# Substitutions in a minibinder against a YokE-like PH domain

The site on the YokE-like PH domain-containing protein of Staphylococcus aureus posed a mixed chemical problem. A binder had to pair with an exposed strand backbone, cover a sheet where hydrophobic and polar side chains lay together, and accommodate charges of both signs around the rim. All structures and binding effects described here were computed, and none was measured.

Target sequence: MLGIIEYQVQGKNEFEGAFIATNERLIMNVDMNGQFYYRSISYNEIEKIDYDGQTIMFKFNIGNVPMHDIKSDNVEMFVEYVKQHMIV

Starting binder, 70 residues: MKFIFNGYTVTFVEDEDGDEYLVVRDEDGKIVLRFNLKTGIVEELDEDFETDENLSTVLQIYYTYARARQ

Folding the sequences together gives this model.
């Protein structure tokens, strides 16, 4: 899923990025000014995921990551898939 | 469009329902990853292919494809 990812660091920054979901983990890749930042995220690191119809809020143990301007046609299916894997 | 890395072949496929997939095949033609571009869900993933290096490369190819279509 492609969209705009807000990193919660000193001074808010918006980057083009993607999340993809596997059966074992969530994978994030963010384009930080031409440098790709890759992160593998275990489902147990995700405290909560919310979607209001425009913005996905990822609540990780280390901070919140909003994602908006999402280019996917079926964001609800992605969110449900992630929620199901958060429950053992 | 076709990408090759480390002996794997990456193709983009559209099915009859209009769903789009990124498909990675090994040298024998076996699917090792199938990623639904509309949902963001990886529907097939071979255990031996599932490394940070391979997944990072797949995502960079995905970015290249997505930007070429804008």
């Amino acid at each position: 899923m492609l969209g705009i990812i807000e990193y919660q660091v000193q001074g808010k920054n918006e980057f083009e990025g993607a999340f993809i979901a596997t059966n074992e983990r969530l994978i994030m890749n963010v384009d930080m000014n031409g440098q790709f930042y890759y992160r593998s995220i275990s489902y147990n690191e995700i405290e909560k995921i919310d979607y209001d119809g425009q913005t996905i809020m990822f609540k990780f143990n280390i901070g919140n990551v909003p994602m908006h301007d999402i280019k996917s046609d079926n964001v609800e299916m992605f969110v449900e898939y992630v929620k199901q894997h958060m429950i053992v | 469009m076709k990408f090759i890395f480390n002996g794997y072949t990456v193709t983009f496929v559209e099915d009859e329902d209009g769903d789009e997939y990124l498909v990675v095949r090994d040298e024998d033609g076996k699917i090792v990853l199938r990623f639904n571009l509309k949902t963001g869900i990886v529907e097939e993933l071979d255990e031996d292919f599932e490394t940070d290096e391979n997944l990072s490369t797949v995502l960079q190819i995905y970015y290249t494809y997505a930007r070429a279509r804008q």

In the starting model, the binder's fifth strand paired with target A21 through G40 and V42, while the preceding loop met target S72, D73, N74 and M77. The binder's helix lay across the sheet, from target R25 and Y38 at one end to target E16 and D31 at the other. Each round made substitutions in the template, meaning the best design up to that point.

Round 1. K38E left the ranking about where it was, and the starting design remained the template. This binder loop residue traded a salt bridge with target D73 for a nearby like charge, but kept its backbone hydrogen bonds to target S72 and N74. The salt bridge therefore seemed to contribute little.

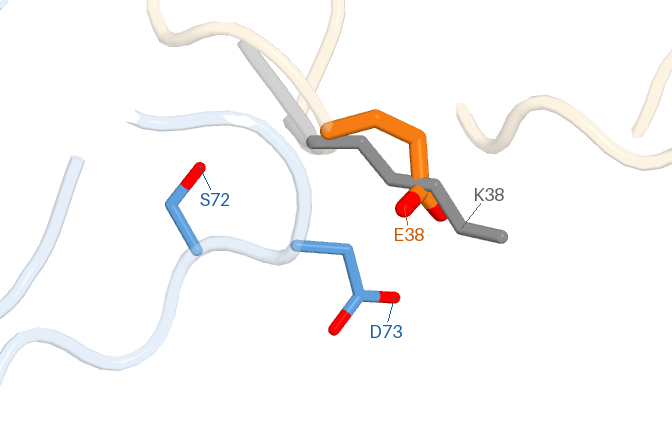
K38E beside target S72 and D73, with the old side chain in gray, the new one in orange and target residues in blue. Each close-up shows one of several predicted models, with close polar atoms joined by dashes; the discussion ignores those that don't recur across predictions.

Round 2. Y63F was predicted to bind better and entered the template. The helix tyrosine had hydrogen-bonded to the backbone of target A18 and N29. Phenylalanine gave up those bonds, kept the packing against target L2, E16, G17, N29 and F36, and added packing on A18. A plain ring may have fitted this patch more easily, with no hydroxyl to bury.

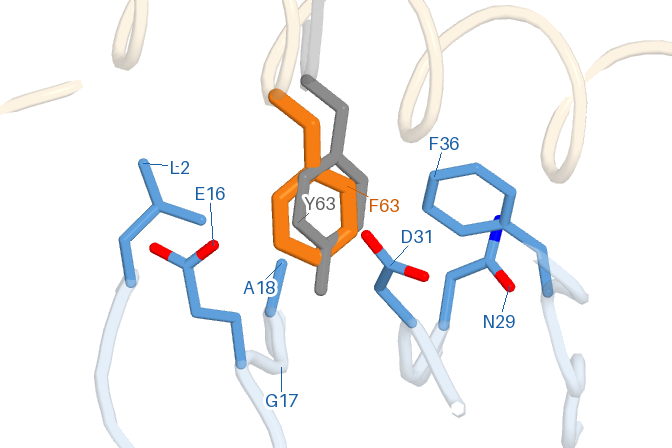
Y63F among target L2, E16, G17, A18, N29, D31 and F36.

Round 3. V42L ranked worse and was dropped. On the binder's pairing strand, valine had rested against target I20, A21 and T22. Leucine preserved the backbone hydrogen bond to A21 but packed only on T22, suggesting that a longer side chain was hard to accommodate where the strands met.

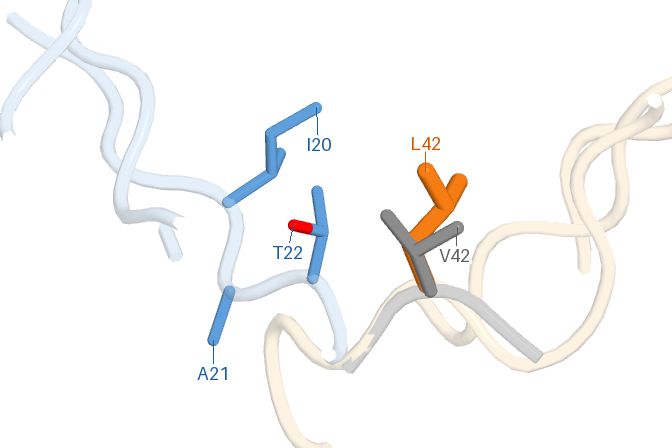
V42L beside target I20, A21 and T22.

Round 4. The calculation disfavored D52Y with Y62M, and neither was kept. On the binder helix, Y52 still lay against target Y38 but lacked the hydrogen bond that aspartate had made to it. M62 only grazed target L2 and A18, where tyrosine had packed. Either loss could have been responsible.

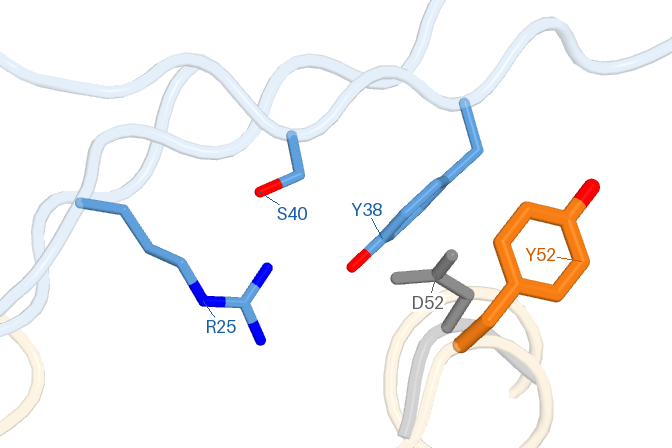
D52Y near target R25, Y38 and S40.

Round 5. D52N was expected to hurt binding, so aspartate stayed. The neutral amide retained the hydrogen bond and packing with target Y38 and added a hydrogen bond to target R25. Elsewhere, binder S56 lost its hydrogen bonding to target N29. The contacts at position 52 itself did not explain the decline.

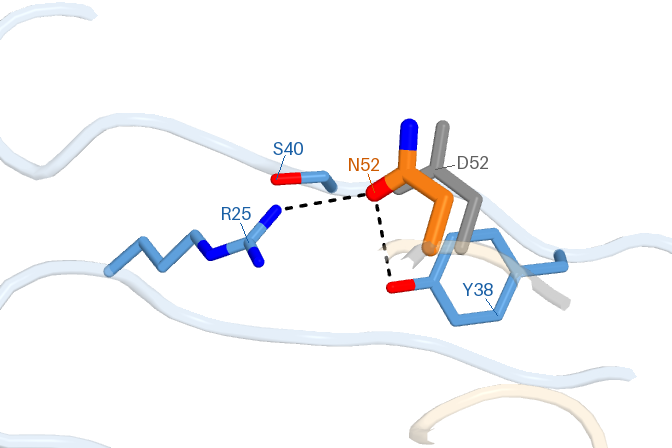
D52N near target R25, Y38 and S40.

Round 6. V42M with R67M ranked far worse and was discarded. Binder R67 had formed salt bridges with target E16 and D31, whereas methionine scarcely reached E16. On the strand, M42 kept its backbone bond to target A21 but no longer packed against it. Lost charge pairing and extra length at position 42 were both plausible costs, and this round could not separate them.

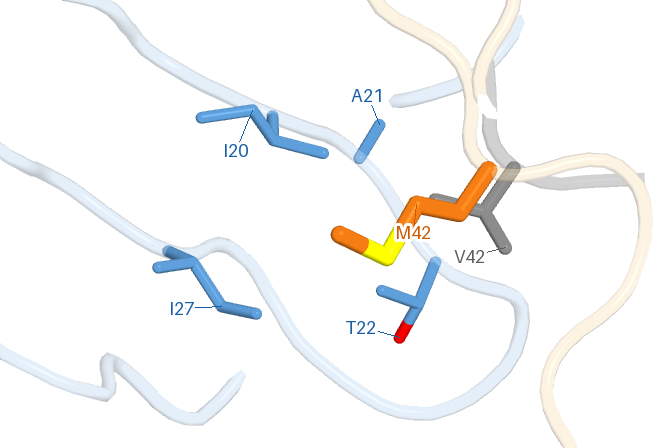
V42M beside target I20, A21, T22 and I27.

Round 7. F35L with K38E was favored by the calculation, and both joined the template. On the binder's fourth strand, leucine packed against target I20 as phenylalanine had. E38 hydrogen-bonded to the backbone of target D73 despite their like charges, and binder D52 regained a salt bridge with target R25. The neutral result for K38E in round 1 pointed toward F35L, but that substitution was never tested alone.

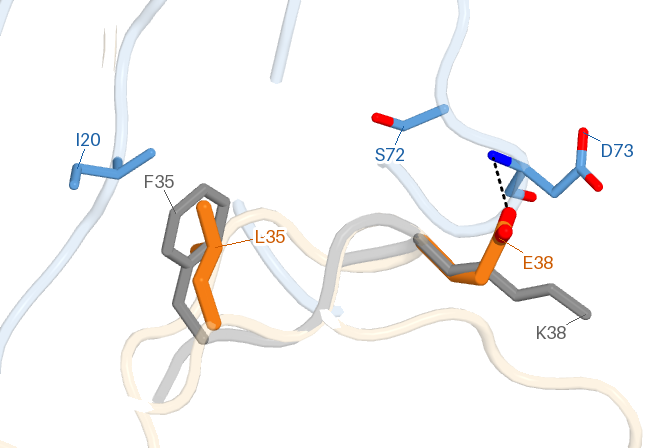
F35L and K38E with target I20, S72 and D73.

Round 8. G40F was predicted to bind worse, and glycine was retained. The new ring reached target M1, I20 and F78, and the backbone bond to target A21 survived. However, the adjacent binder loop lost the hydrogen bond from L37 to target S72 and rearranged its bonding to target N74. Making room for the ring probably cost more than its packing returned.

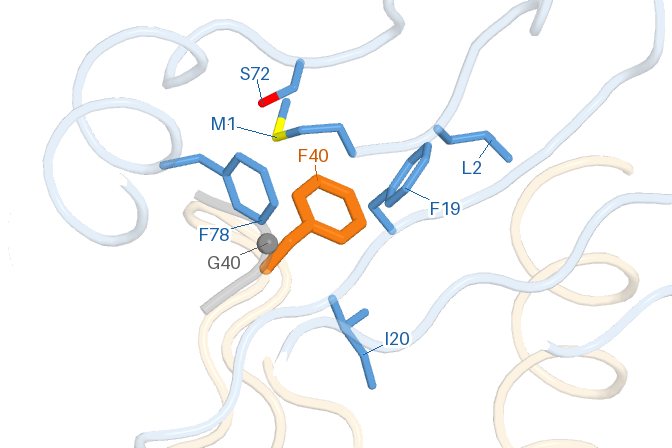
G40F among target M1, L2, F19, I20, S72 and F78.

Round 9. V42A with F63L ranked level with the template, which stayed unchanged. A42 kept the strand pairing and touched target T22, but gave up packing on target I20 and A21. L63 covered much of the ring's former patch, apart from target A18 and N29. Smaller hydrophobic residues thus appeared tolerable, at least in combination.

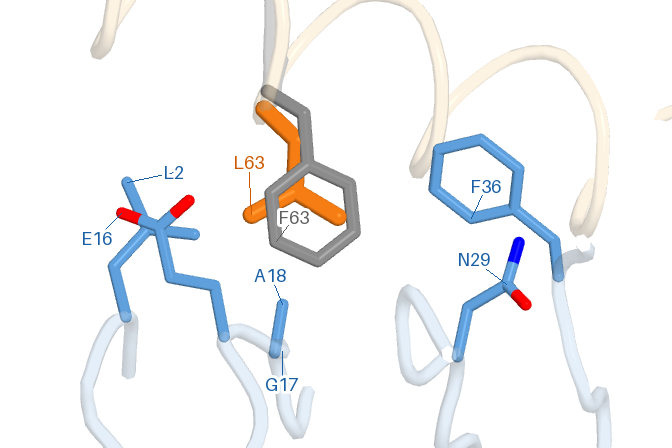
F63L among target L2, E16, G17, A18, N29 and F36.

Round 10. L59Y was strongly disfavored and was set aside. From the middle of the binder helix, leucine had contacted target I20 and N29. Tyrosine added packing on target A18 and I27 and hydrogen bonds to the backbone of I20 and I27, while binder S56 and F63 each lost a contact. The bulky ring may have kept the helix from seating properly.

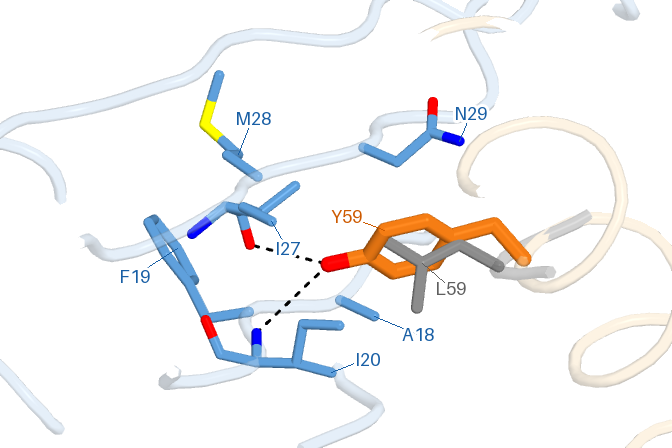
L59Y against target A18, F19, I20, I27, M28 and N29.

Round 11. Q60N made no appreciable difference to predicted binding and was not adopted. The shorter amide on the helix stayed against target F36 and gained a hydrogen bond to target N29. Binder S56 lost its backbone bond to that same residue, so the changes may have offset each other.

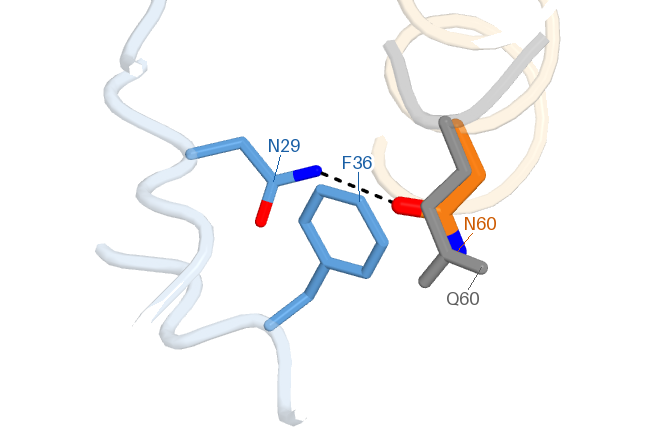
Q60N beside target N29 and F36.

Round 12. The calculation was indifferent to Y62V, and the template kept tyrosine. The ring had leaned on target L2, while valine made no lasting contact with the target. Binder L59 meanwhile gained packing on target I27 and M28. Either the L2 contact mattered little or this new packing made up for it.

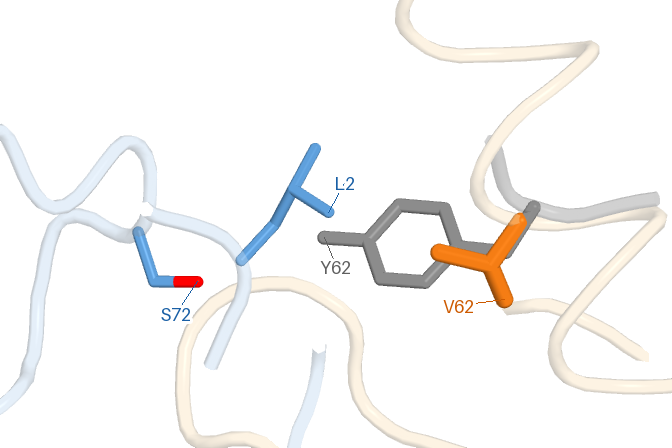
Y62V near target L2 and S72.

Round 13. D52V with Q60I ranked about the same and was not carried forward. The new helix residues preserved packing on target Y38 and F36, respectively, although V52 lost the salt bridge to target R25 and the hydrogen bond to Y38. A charge at position 52 therefore seemed dispensable in this pairing, despite the poorer result for asparagine.

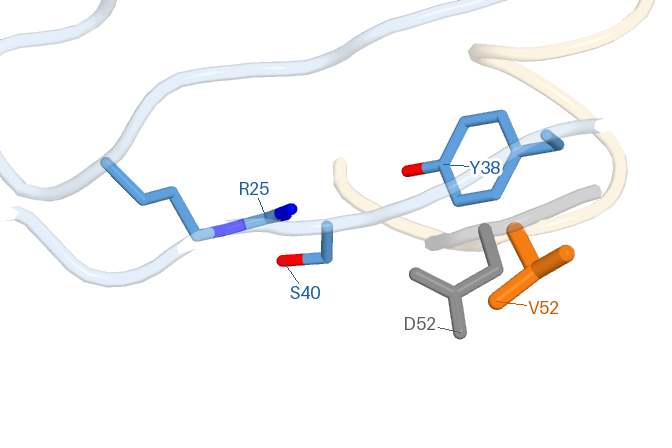
D52V near target R25, Y38 and S40.

Round 14. T39N with V42Y was predicted to bind far worse, and both were dropped. In the binder loop, N39 kept contact with target M77 but lost target N74. Y42 held the backbone bond to target A21 yet packed only on target T22. Alanine had shed the same packing without an evident penalty, so bulk was the likelier problem at position 42, though T39N may have shared the cost.

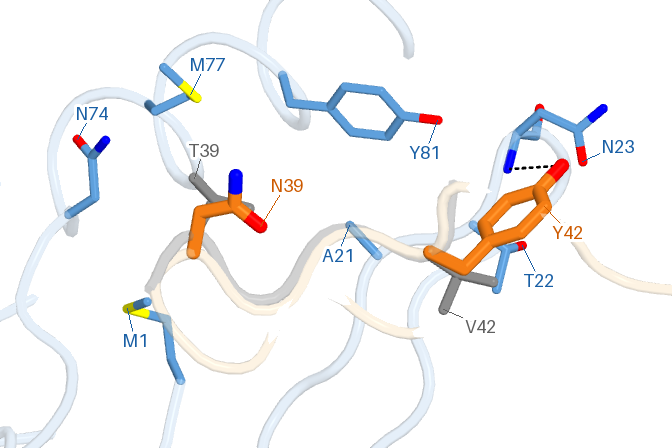
T39N and V42Y with target M1, A21, T22, N23, N74, M77 and Y81.

Round 15. G40M with L45P ranked worse, leaving the template as it was. M40 added packing on target M1 and I20, while P45 touched target N23 in place of T22. Between them, binder V42 lost packing on target I20 and A21. Both a side chain at position 40 and proline's constrained backbone could have distorted the pairing strand.

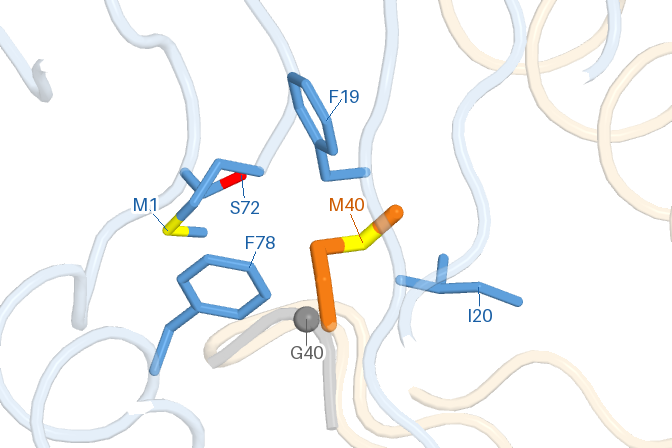
G40M among target M1, F19, I20, S72 and F78.

Round 16. T39L was disfavored by the calculation and was not kept. Leucine touched target N74 and M77 just as threonine had, but its neighbors shifted. Binder E38 lost its backbone pairing with N74, and binder I41 came away from M77. The compact, branched threonine may have supported the loop's shape better.

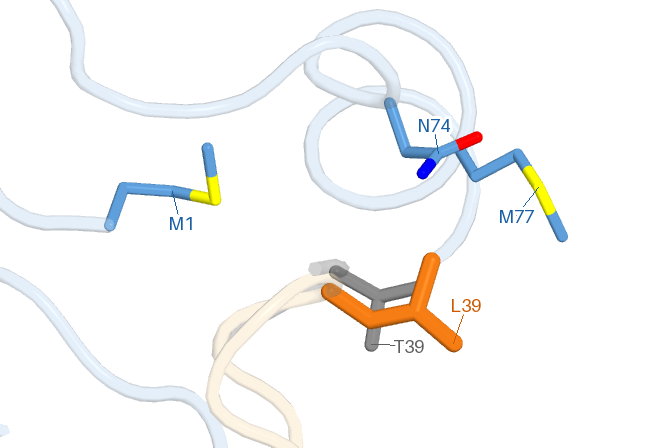
T39L beside target M1, N74 and M77.

Round 17. E50S with L59S was expected to help binding, and the pair entered the template. In the loop before the helix, S50 replaced a salt bridge to target R25 with hydrogen bonds to target E24 and R25. S59 exchanged packing on target I20 and N29 for a hydrogen bond to N29. Small hydroxyl side chains plausibly suited these polar partners, but neither substitution could be credited alone.

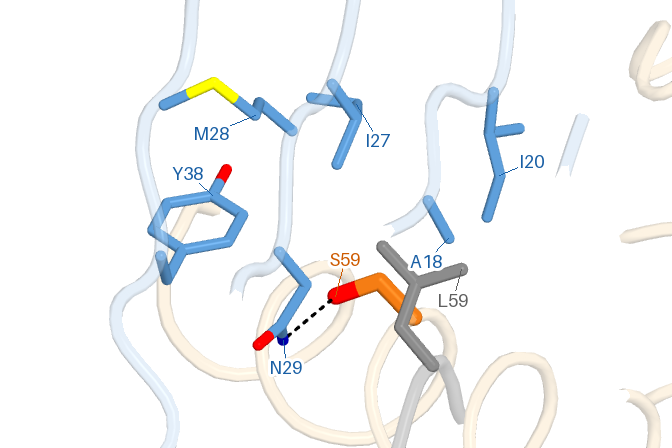
L59S facing target A18, I20, I27, M28, N29 and Y38.

Round 18. Q70H left predicted binding essentially unchanged, so glutamine stayed. At the binder's C-terminus, histidine kept the contact with target K71 and lost the one with target L2. This peripheral position appeared to have little influence.

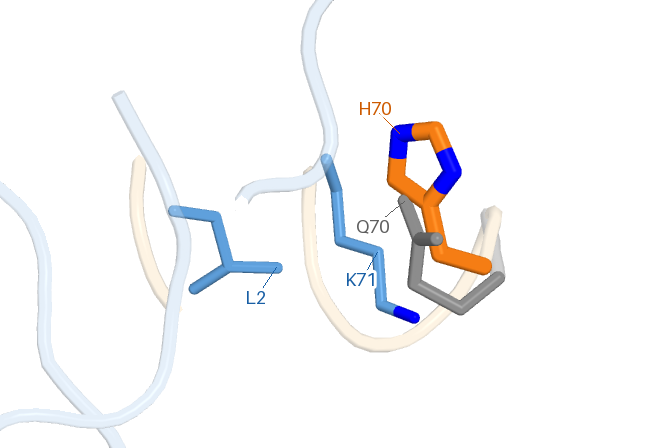
Q70H near target L2 and K71.

Round 19. T39N with S59V was predicted to bind worse and was discarded. V59 packed against target I20, I27, N29 and Y38 but could not make serine's hydrogen bond to N29. N39 only brushed target M1, N74, M77 and F78, where threonine had sat against N74 and M77. The lost hydrogen bond, the looser loop contact or both may have outweighed the added packing.

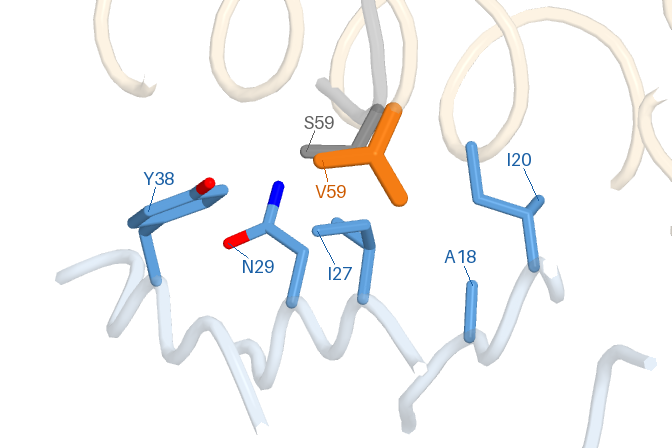
S59V facing target A18, I20, I27, N29 and Y38.

The best design overall was the template from round 17, carrying F35L, K38E, E50S, L59S and Y63F. It ranked far better than the start, and its interface was predicted with confidence.

Final binder: MKFIFNGYTVTFVEDEDGDEYLVVRDEDGKIVLRLNLETGIVEELDEDFSTDENLSTVSQIYFTYARARQ

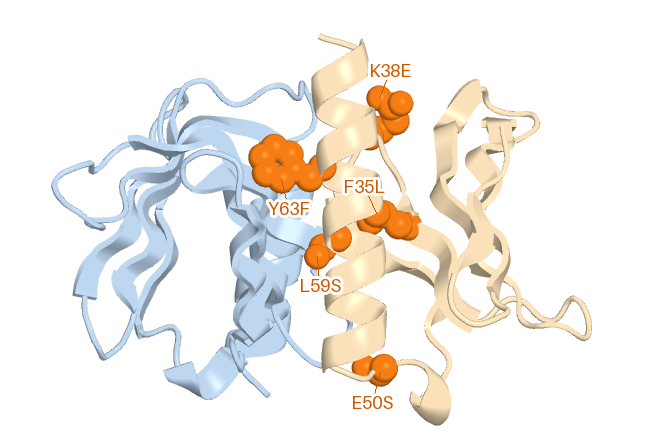
The final complex, with the target in pale blue, the binder in pale orange and side chains that differ from the start as orange spheres.

Along the pairing strand, the predictions favored compact residues. Binder G40 and V42 made the backbone bonds to target A21, with T39 against target N74 and M77. Hydrophobic side chains surrounded this pairing, with binder I41 on target F78 and Y81, and binder L35 on target I20. Alanine was tolerated at position 42 in a paired substitution, but every design with a larger residue at 39, 40 or 42 ranked worse.

Along the helix, the predictions favored a nonpolar side chain at position 63, with phenylalanine ahead of tyrosine beside target A18. They also favored serines at 50 and 59, as a pair, for which the partners were target E24 and R25, and target N29, respectively. The best design retained salt bridges at both ends of the helix, from binder D52 to target R25 and from binder R67 to target E16 and D31, although the first was dispensable in one variant and R67 was never changed alone. Binder positions 38, 60, 62 and 70 each tolerated a substitution. Above all, the predictions favored avoiding added bulk at 39, 40 and 42 and a large ring at 59, even when the bigger side chain touched more of the target.